Antibody Fv design against a Gemella FeS cluster biogenesis protein

The target was an FeS cluster biogenesis domain-containing protein from Gemella, or possibly one domain of it.

Target sequence: MANTDNQLILITDVAVGKFQEMLFDADKRDSYLKISIALEGTQMHYAIDIKDELEDGDKVLNFGDLKVLVNEEDELLLKGLEIDYVQDEYGSEFTLHNPNMIEIYDDEDGGCCGNGCCCG

Starting Fv: VH: EVQLVESGGGLVQPKGSLKLSCAASGFDSLFSSVNWVRQAPGKGLEWVARINPPISDYATYYADSVKDRFTISRDDSQSMLYLQMNNLKTEDTAMYYCVRETLLFSPLGFIIYVFYWGQGTLVTVSA VL: DIQMTQSTSSLSASLGDRVTISCRASQDIGNYLNWYQQKPDGTVKVLIYYANNLHSGVPSRFSGSGSGTDYSLTISNLEQEDIATYFCQQINIFRLTFGGGTKLEIK

The two are predicted to dock like this:
């Protein structure tokens, strides 16, 4: 069940659980999961990091016991981000998708793994 | 900034053993697979081994040429990657690179894998 | 296993030239292909990821193209620092497979 109240981003219950498992297994259960914007050349991407402390402008979003950081500078670009954890015949992986951002990208390359179908 | 520093290379005799290390900084290895790749003198690049992150149960994979002789491992608490090399052969002589991936997530919903390389450490197996 | 073939093992060109380096996969790899530059000192850097995306800090004279089984790296307006060996690499499985490399020399 996705968080529905006043949240900038949507993280499914399955994805929350997998993040918590990962943090617990790494002895990082009190750490924050930071979601940010990364630029590679002219392309915008999302990045996920683990942080022990807040930086200036960071906001804390709570998904149960999972603490997620988003910086105010990234807030507009992160709005509408949907995070899930899926398993298919090639393996399991996190998927990040933002319907608000699809209209910005030119569909020149055919997008073969538009839903995170590649292994990881 | 991602930095990878390999160490532990050197001269060793056939059937000997050597343990390579790779120290990482500026990189969150909890989400990424890590590889060893080698290049014999005058040859191309050859993938050696891979270890997956915790979410994939640290699954390991090996090239046929090194299976049962090499063991890849990682210590995420210290940001270290290792390659234990046993029963070394002259054919194992190569520059060994630590290769880590960075995951970037497209707004269109797919994952992009960008690999970062260390500078390498030389292993020479000679009688 | 997926085989990656770079049919040209070495290439000689003049400064300012446009050069295209080819890479063929034995099966469809869905654009999960990177291009690397290996300098003579052994240093390896990413140039192109996901077939046609330029890595940060890489000059715009580099570009990638292709799909399915056939991919290309194009270097326009060759400069002296482009002397290197260029490798393609697939990542469509948990195993990395490299092309044999194309050594570029400036005459």
């Amino acid at each position: 069940m996705a968080n529905t109240d006043n949240q900038l981003i949507l993280i499914t219950d399955v994805a929350v659980g997998k993040f918590q498992e990962m943090l617990f297994d790494a002895d990082k259960r009190d750490s924050y999961l930071k979601i940010s914007i990364a630029l590679e050349g002219t392309q915008m991407h999302y990045a996920i990091d683990i942080k022990d402390e807040l930086e200036d402008g960071d906001k804390v979003l709570n998904f149960g016991d999972l603490k997620v950081l988003v910086n105010e500078e990234d807030e507009l670009l992160l709005k509408g981000l949907e995070i899930d954890y899926v398993q298919d015949e090639y393996g399991s992986e996190f998927t990040l998708h933002n319907p608000n951002m699809i209209e910005i990208y030119d569909d020149e390359d055919g997008g073969c793994c538009g839903n995170g179908c590649c292994c990881g | 900034e991602v930095q990878l520093v390999e160490s532990g290379g050197g001269l060793v005799q056939p059937k000997g053993s050597l343990k390579l290390s790779c120290a990482a900084s500026g990189f969150d290895s909890l989400f990424s697979s890590v590889n060893w790749v080698r290049q014999a003198p005058g040859k191309g690049l050859e993938w050696v081994a891979r270890i997956n992150p915790p979410i994939s149960d640290y699954a390991t994979y090996y090239a046929d040429s090194v299976k049962d002789r090499f063991t890849i491992s990682r210590d995420d608490s210290q940001s270290m990657l290792y390659l234990q090399m046993n029963n070394l052969k002259t054919e194992d002589t190569a520059m060994y690179y630590c290769v880590r991936e960075t995951l970037l997530f497209s707004p269109l919903g797919f994952i992009i894998y960008v690999f970062y390389w260390g500078q390498g450490t030389l292993v020479t197996v000679s009688a | 296993d997926i085989q990656m073939t770079q049919s040209t093992s070495s290439l000689s060109a003049s400064l300012g030239d446009r050069v295209t380096i080819s890479c063929r996969a034995s099966q469809d790899i869905g654009n999960y292909l990177n291009w690397y530059q290996q300098k003579p000192d052994g240093t390896v850097k990413v140039l192109i990821y996901y077939a046609n995306n330029l890595h940060s800090g890489v000059p715009s004279r580099f570009s990638g193209s292709g799909s399915g089984t056939d991919y290309s790296l194009t270097i326009s307006n060759l400069e002296q620092e482009d002397i290197a060996t260029y490798f393609c690499q697939q990542i469509n499985i948990f195993r990395l497979t490299f092309g044999g490399g194309t050594k570029l020399e400036i005459k």

Numbering runs sequentially along each chain, not by an antibody scheme. Binder residues are marked VH or VL, and unmarked residues belong to the target. Every statement about binding here was inferred from predicted structures, with nothing measured.

The site spanned a helix bearing Phe19 and Met22, strands bearing Glu40, Tyr46, Ile48 and Leu96, and a helix bearing Tyr105. In the starting model, CDR-H1 and CDR-H2 lay near Met22, CDR-H3 ran along Tyr46 toward Tyr105, and VL met Glu40. Each step was made on the best design so far, the incumbent, and compared with it.

1. VH Y116P was predicted to bind worse and was dropped. This CDR-H3 tyrosine had only grazed Glu40, yet the variant could not be placed on the target with confidence. Proline restricts the backbone and lacks an amide hydrogen, so it may have disturbed the base of the loop.

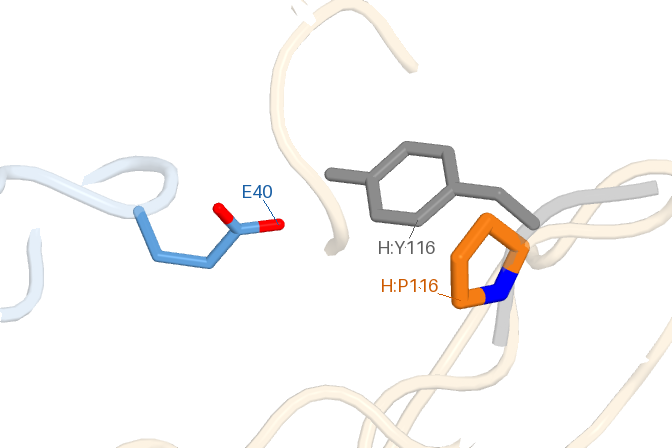
VH Y116P near target Glu40, with the old side chain gray, the new one orange and target residues blue. Each close-up shows one of several predicted models, with close polar atoms joined by dashes; the text counts only contacts that most of the models share.

2. VH I55A was superior by the score and became the incumbent. In CDR-H2, isoleucine had rested against Lys18, Met22 and Tyr85, whereas alanine kept only Met22 of these, in a shifted pose. The smaller side chain perhaps let the loop settle more comfortably against the helix.

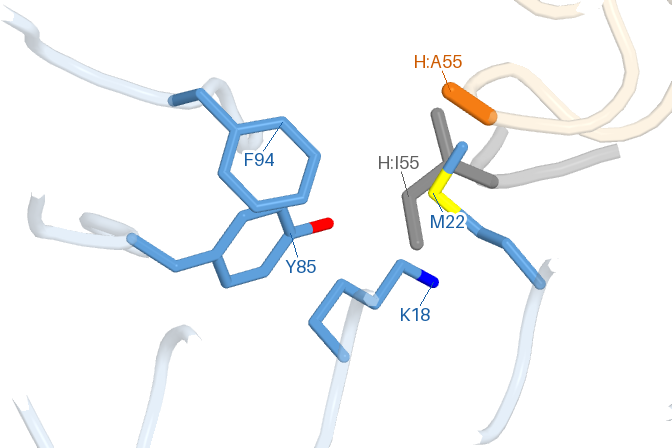
VH I55A with target Lys18, Met22, Tyr85 and Phe94.

3. With VH G109V/VL S56Y, predicted binding was much weaker, and the incumbent stayed. VH Gly109 had skimmed Leu96 and His97, while VL Ser56 in CDR-L2 had hydrogen-bonded to Glu40 and the Leu39 backbone. No reliable pose emerged. Valine may have strained CDR-H3, or tyrosine may have been too long for serine's bonds.

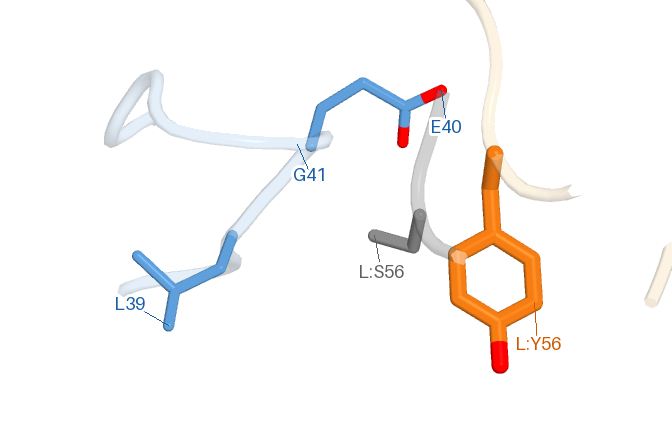
VL S56Y with target Leu39, Glu40 and Gly41.

4. VH F31W/VL L54F was predicted to be deleterious and was not kept. VH Phe31 in CDR-H1 had occupied a hydrophobic patch formed by Phe19, Met22, Leu33, Ile48, Ile50 and Phe94, and VL Leu54 had shared a backbone hydrogen bond with Gly41. The variant's placement was uncertain. Tryptophan may have overfilled the patch, although the VL substitution could also have been responsible.

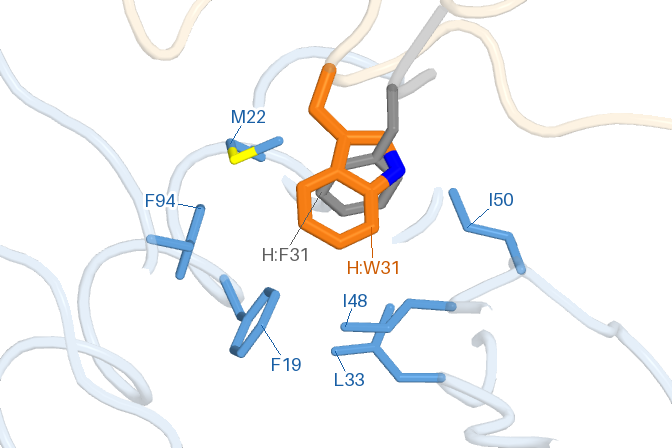
VH F31W with target Phe19, Met22, Leu33, Ile48, Ile50 and Phe94.

5. VH L30S/P107R proved far inferior by the score and was discarded. VH Leu30 had covered Ala26 and Ile50. VH Pro107 had nestled among Met44, Tyr46 and Met101, its backbone bonded to that of Asn98. Both substitutions put polar groups where nonpolar ones had packed, which may explain why no dependable complex was modelled.

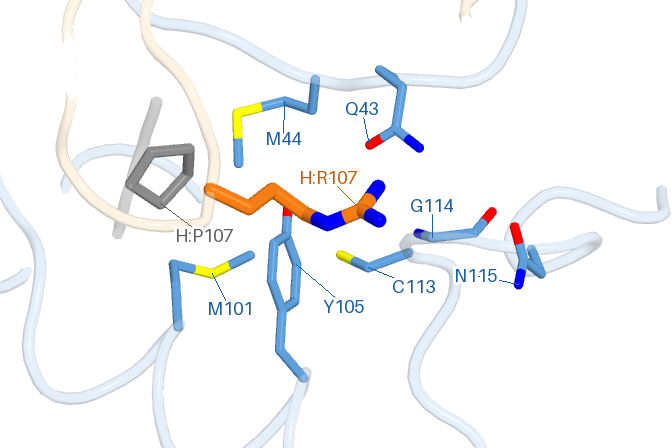
VH P107R, laid onto the earlier pose, with target Gln43, Met44, Met101, Tyr105 and Cys113 to Asn115.

6. VH F105V/S106N was predicted to be severely damaging, leaving the incumbent in place. VH Phe105 had paired its backbone with Tyr46 and laid its ring against Tyr46, Ile48 and Leu96, while VH Ser106 touched the target only lightly. The variant lacked a convincing pose. Valine was plausibly too short for that surface, but its effect was not separated from asparagine's.

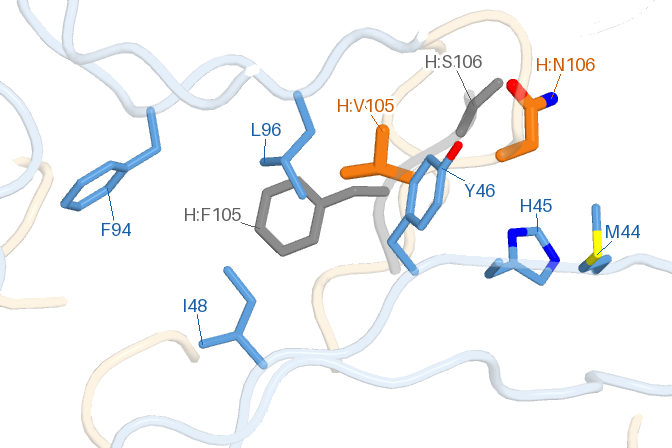
VH F105V/S106N with target Met44, His45, Tyr46, Ile48, Phe94 and Leu96.

7. VH F105W/L108G was predicted to bind better and was carried forward. Tryptophan kept phenylalanine's packing and backbone pairing and added a hydrogen bond to the Phe94 backbone, presumably through its indole NH. Glycine gave up leucine's contacts with Ile102 and Tyr105, and the pose shifted. The gain could have come from the new bond, a more flexible loop, or both.

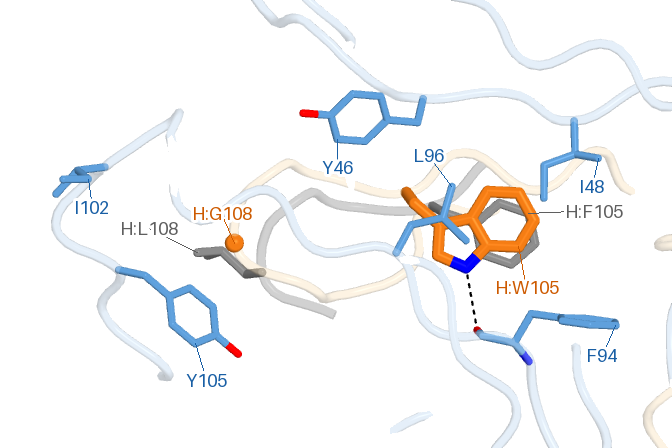
VH F105W/L108G with target Tyr46, Ile48, Phe94, Leu96, Ile102 and Tyr105.

8. For VH W105I/F110V, predicted binding fell sharply, so the incumbent held. The pair removed the indole lying against Tyr46, Ile48 and Leu96, along with a phenyl ring touching Tyr105, and no trustworthy pose remained. As in step 6, a branched aliphatic residue at VH 105 accompanied a large loss, suggesting a need for an aromatic ring.

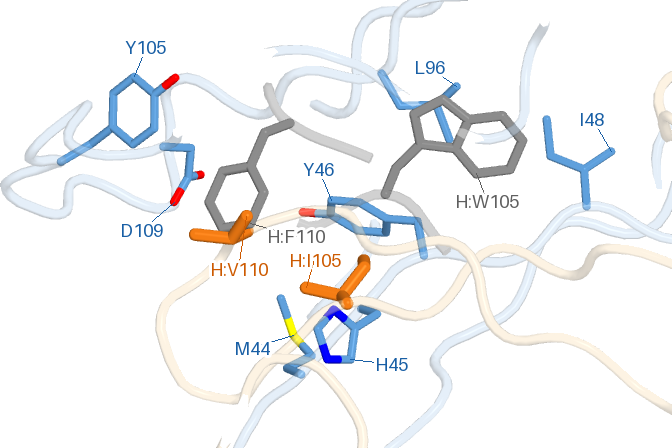
VH W105I/F110V, laid onto the earlier pose, with target Met44, His45, Tyr46, Ile48, Leu96, Tyr105 and Asp109.

9. VH F110Y was predicted to be neutral and was not adopted. Phenylalanine had leaned on Tyr105, whereas tyrosine found no lasting partner. That contact therefore seemed to contribute little.

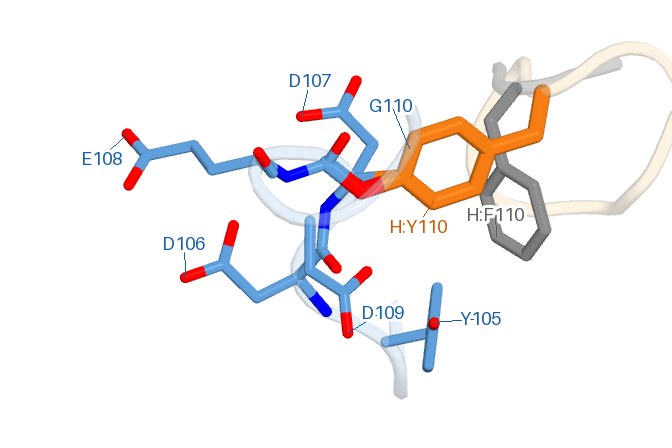
VH F110Y with target Tyr105 through Gly110.

10. VH A55V/VL Y32E was about level by the score, and the incumbent was retained. VH Ala55 had contacted Met22 and Phe94, with a backbone hydrogen bond to Tyr85. In a shifted pose, valine lay against Lys18 and Tyr85 and bonded through its backbone to Ser92, apparently an even trade. Neither residue at VL 32 engaged the target consistently.

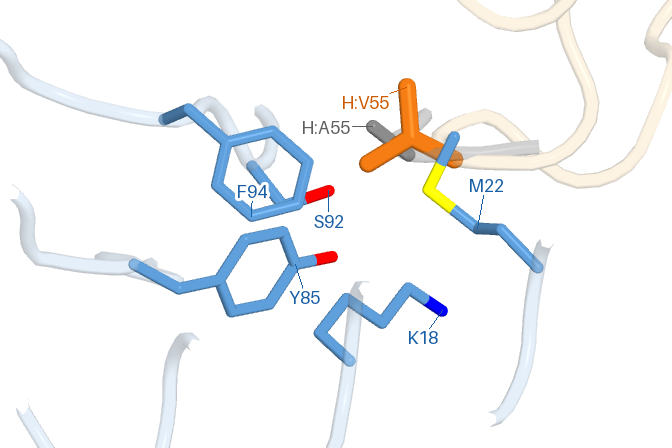
VH A55V with target Lys18, Met22, Tyr85, Ser92 and Phe94.

11. VH F31L/P54I was predicted to be advantageous and gave a new incumbent. Leucine kept Met22, Ile48 and Phe94 from phenylalanine's wider patch. Isoleucine in CDR-H2 retained proline's contact with Met22 and also reached Asp25. As the pose moved, VH Tyr58 gained a hydrogen bond to Asp25, although VH Asp76 came near that same negative charge. The pair may have fitted the helix better, but neither substitution was tested alone.

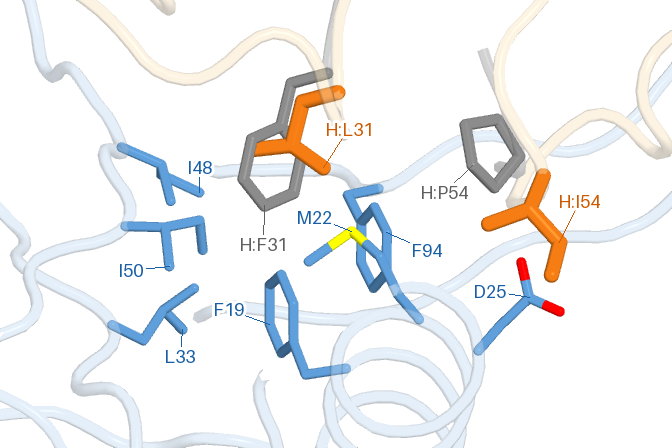
VH F31L/P54I with target Phe19, Met22, Asp25, Leu33, Ile48, Ile50 and Phe94.

12. Predicted binding was weaker with VH L104Y/V114I, which was set aside. VH Leu104 had contacted His45, and tyrosine extended this to Ala38, Ala47 and Glu40, hydrogen-bonding to the last. VH Ile114 reached Glu40, which valine had not held, and VL gained bonds to Glu40 and His45. However, VH Ser56 and VH Pro107 lost their bonds to the backbones of Ser92 and Asn98. Those losses may have outweighed the added contacts.

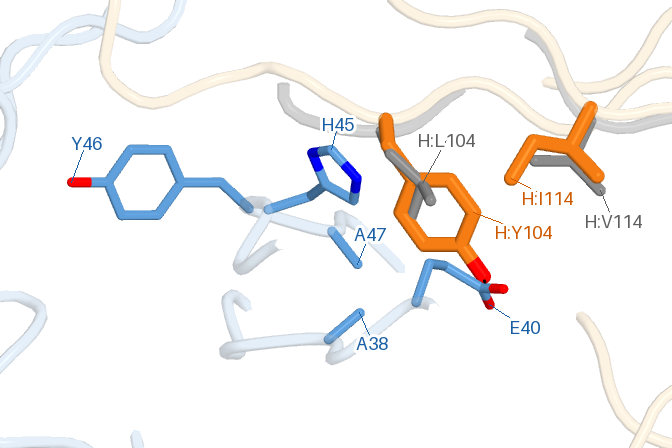
VH L104Y/V114I with target Ala38, Glu40, His45, Tyr46 and Ala47.

13. VH D28T was predicted to be tolerated, without a gain that would displace the incumbent. This CDR-H1 aspartate had rested on Ile50, while threonine merely brushed Lys28, Asp49 and Ile50. The negative charge appeared dispensable.

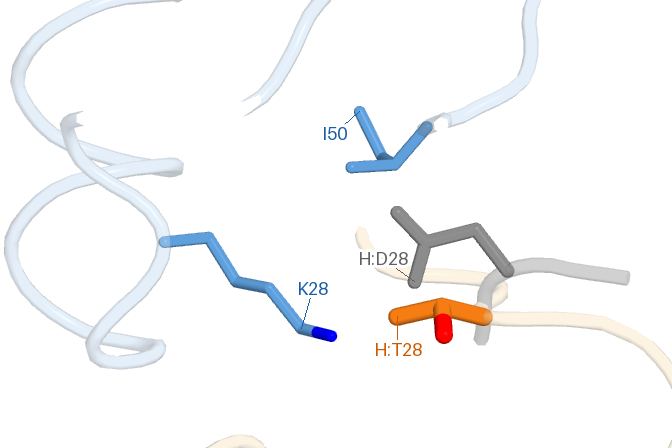
VH D28T with target Lys28 and Ile50.

14. VL F94P left predicted binding essentially unchanged and was not taken up. Neither residue at this CDR-L3 position held on to the target. Elsewhere, the VH Ala55 backbone gained a hydrogen bond to Ser92, with no evident benefit.

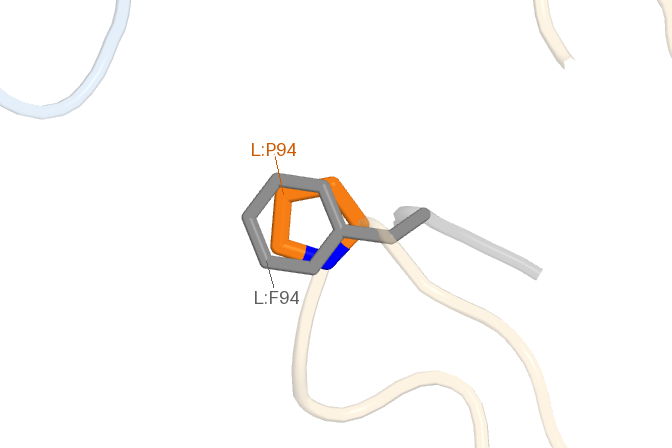
VL F94P, with no target residue close enough to be drawn.

15. VH G109Q/F110R was predicted to bind far worse and was rejected. Glycine's faint contacts with Leu96 and His97 disappeared, and neither new side chain found a steady partner. The pose shifted, adding a salt bridge from VH Asp28 to Lys28 but breaking the bonds from VH Ser56 to Ser92 and VH Tyr58 to Asp25. Together with step 3, this hinted that CDR-H3 needed glycine at VH 109, though both tests included a second substitution.

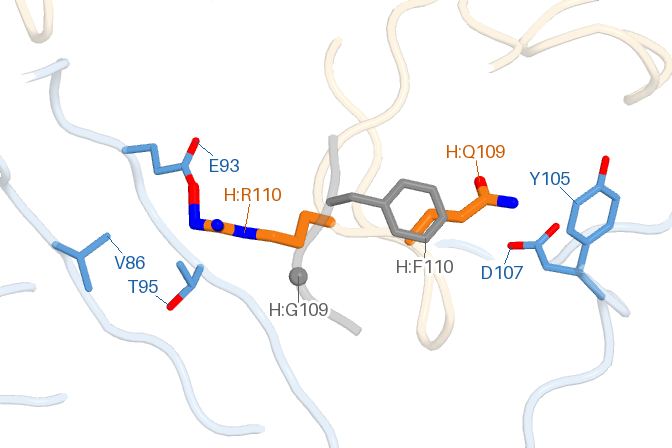
VH G109Q/F110R, with the old binder laid onto the new pose, and target Val86, Glu93, Thr95, Tyr105 and Asp107.

The best design came from step 11 and carried VH F31L/P54I/I55A/F105W/L108G, with VL unchanged. It was far superior to the start by the score, and its interface was predicted with moderate confidence.

Final Fv: VH: EVQLVESGGGLVQPKGSLKLSCAASGFDSLLSSVNWVRQAPGKGLEWVARINPIASDYATYYADSVKDRFTISRDDSQSMLYLQMNNLKTEDTAMYYCVRETLLWSPGGFIIYVFYWGQGTLVTVSA VL: DIQMTQSTSSLSASLGDRVTISCRASQDIGNYLNWYQQKPDGTVKVLIYYANNLHSGVPSRFSGSGSGTDYSLTISNLEQEDIATYFCQQINIFRLTFGGGTKLEIK

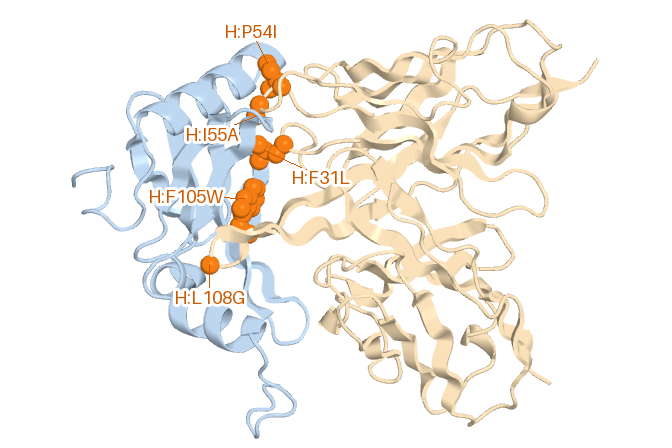
The final complex, with the target pale blue, the binder pale orange and side chains that differ from the start as orange spheres.

Overall, the predictions favored an interface carried mainly by VH, with VL Tyr49 and VL Ser56 meeting Glu40. CDR-H3 did best with an aromatic at VH 105, tryptophan in the best design, covering Tyr46, Ile48 and Leu96 and bonding to the Tyr46 and Phe94 backbones. Beside it were proline at VH 107, against Met44 and Met101, and glycines at VH 108 and 109. The surface around Met22 suited aliphatic side chains at VH 30, 31 and 54 and a small residue at VH 55, with VH Ser56 and VH Tyr58 supplying hydrogen bonds.

The predictions argued against proline at VH 116. On evidence from paired substitutions only, they also disfavored aliphatic residues at VH 105, polar ones at VH 30 or 107, tryptophan at VH 31, any side chain tried at VH 109, and extra bulk near Glu40.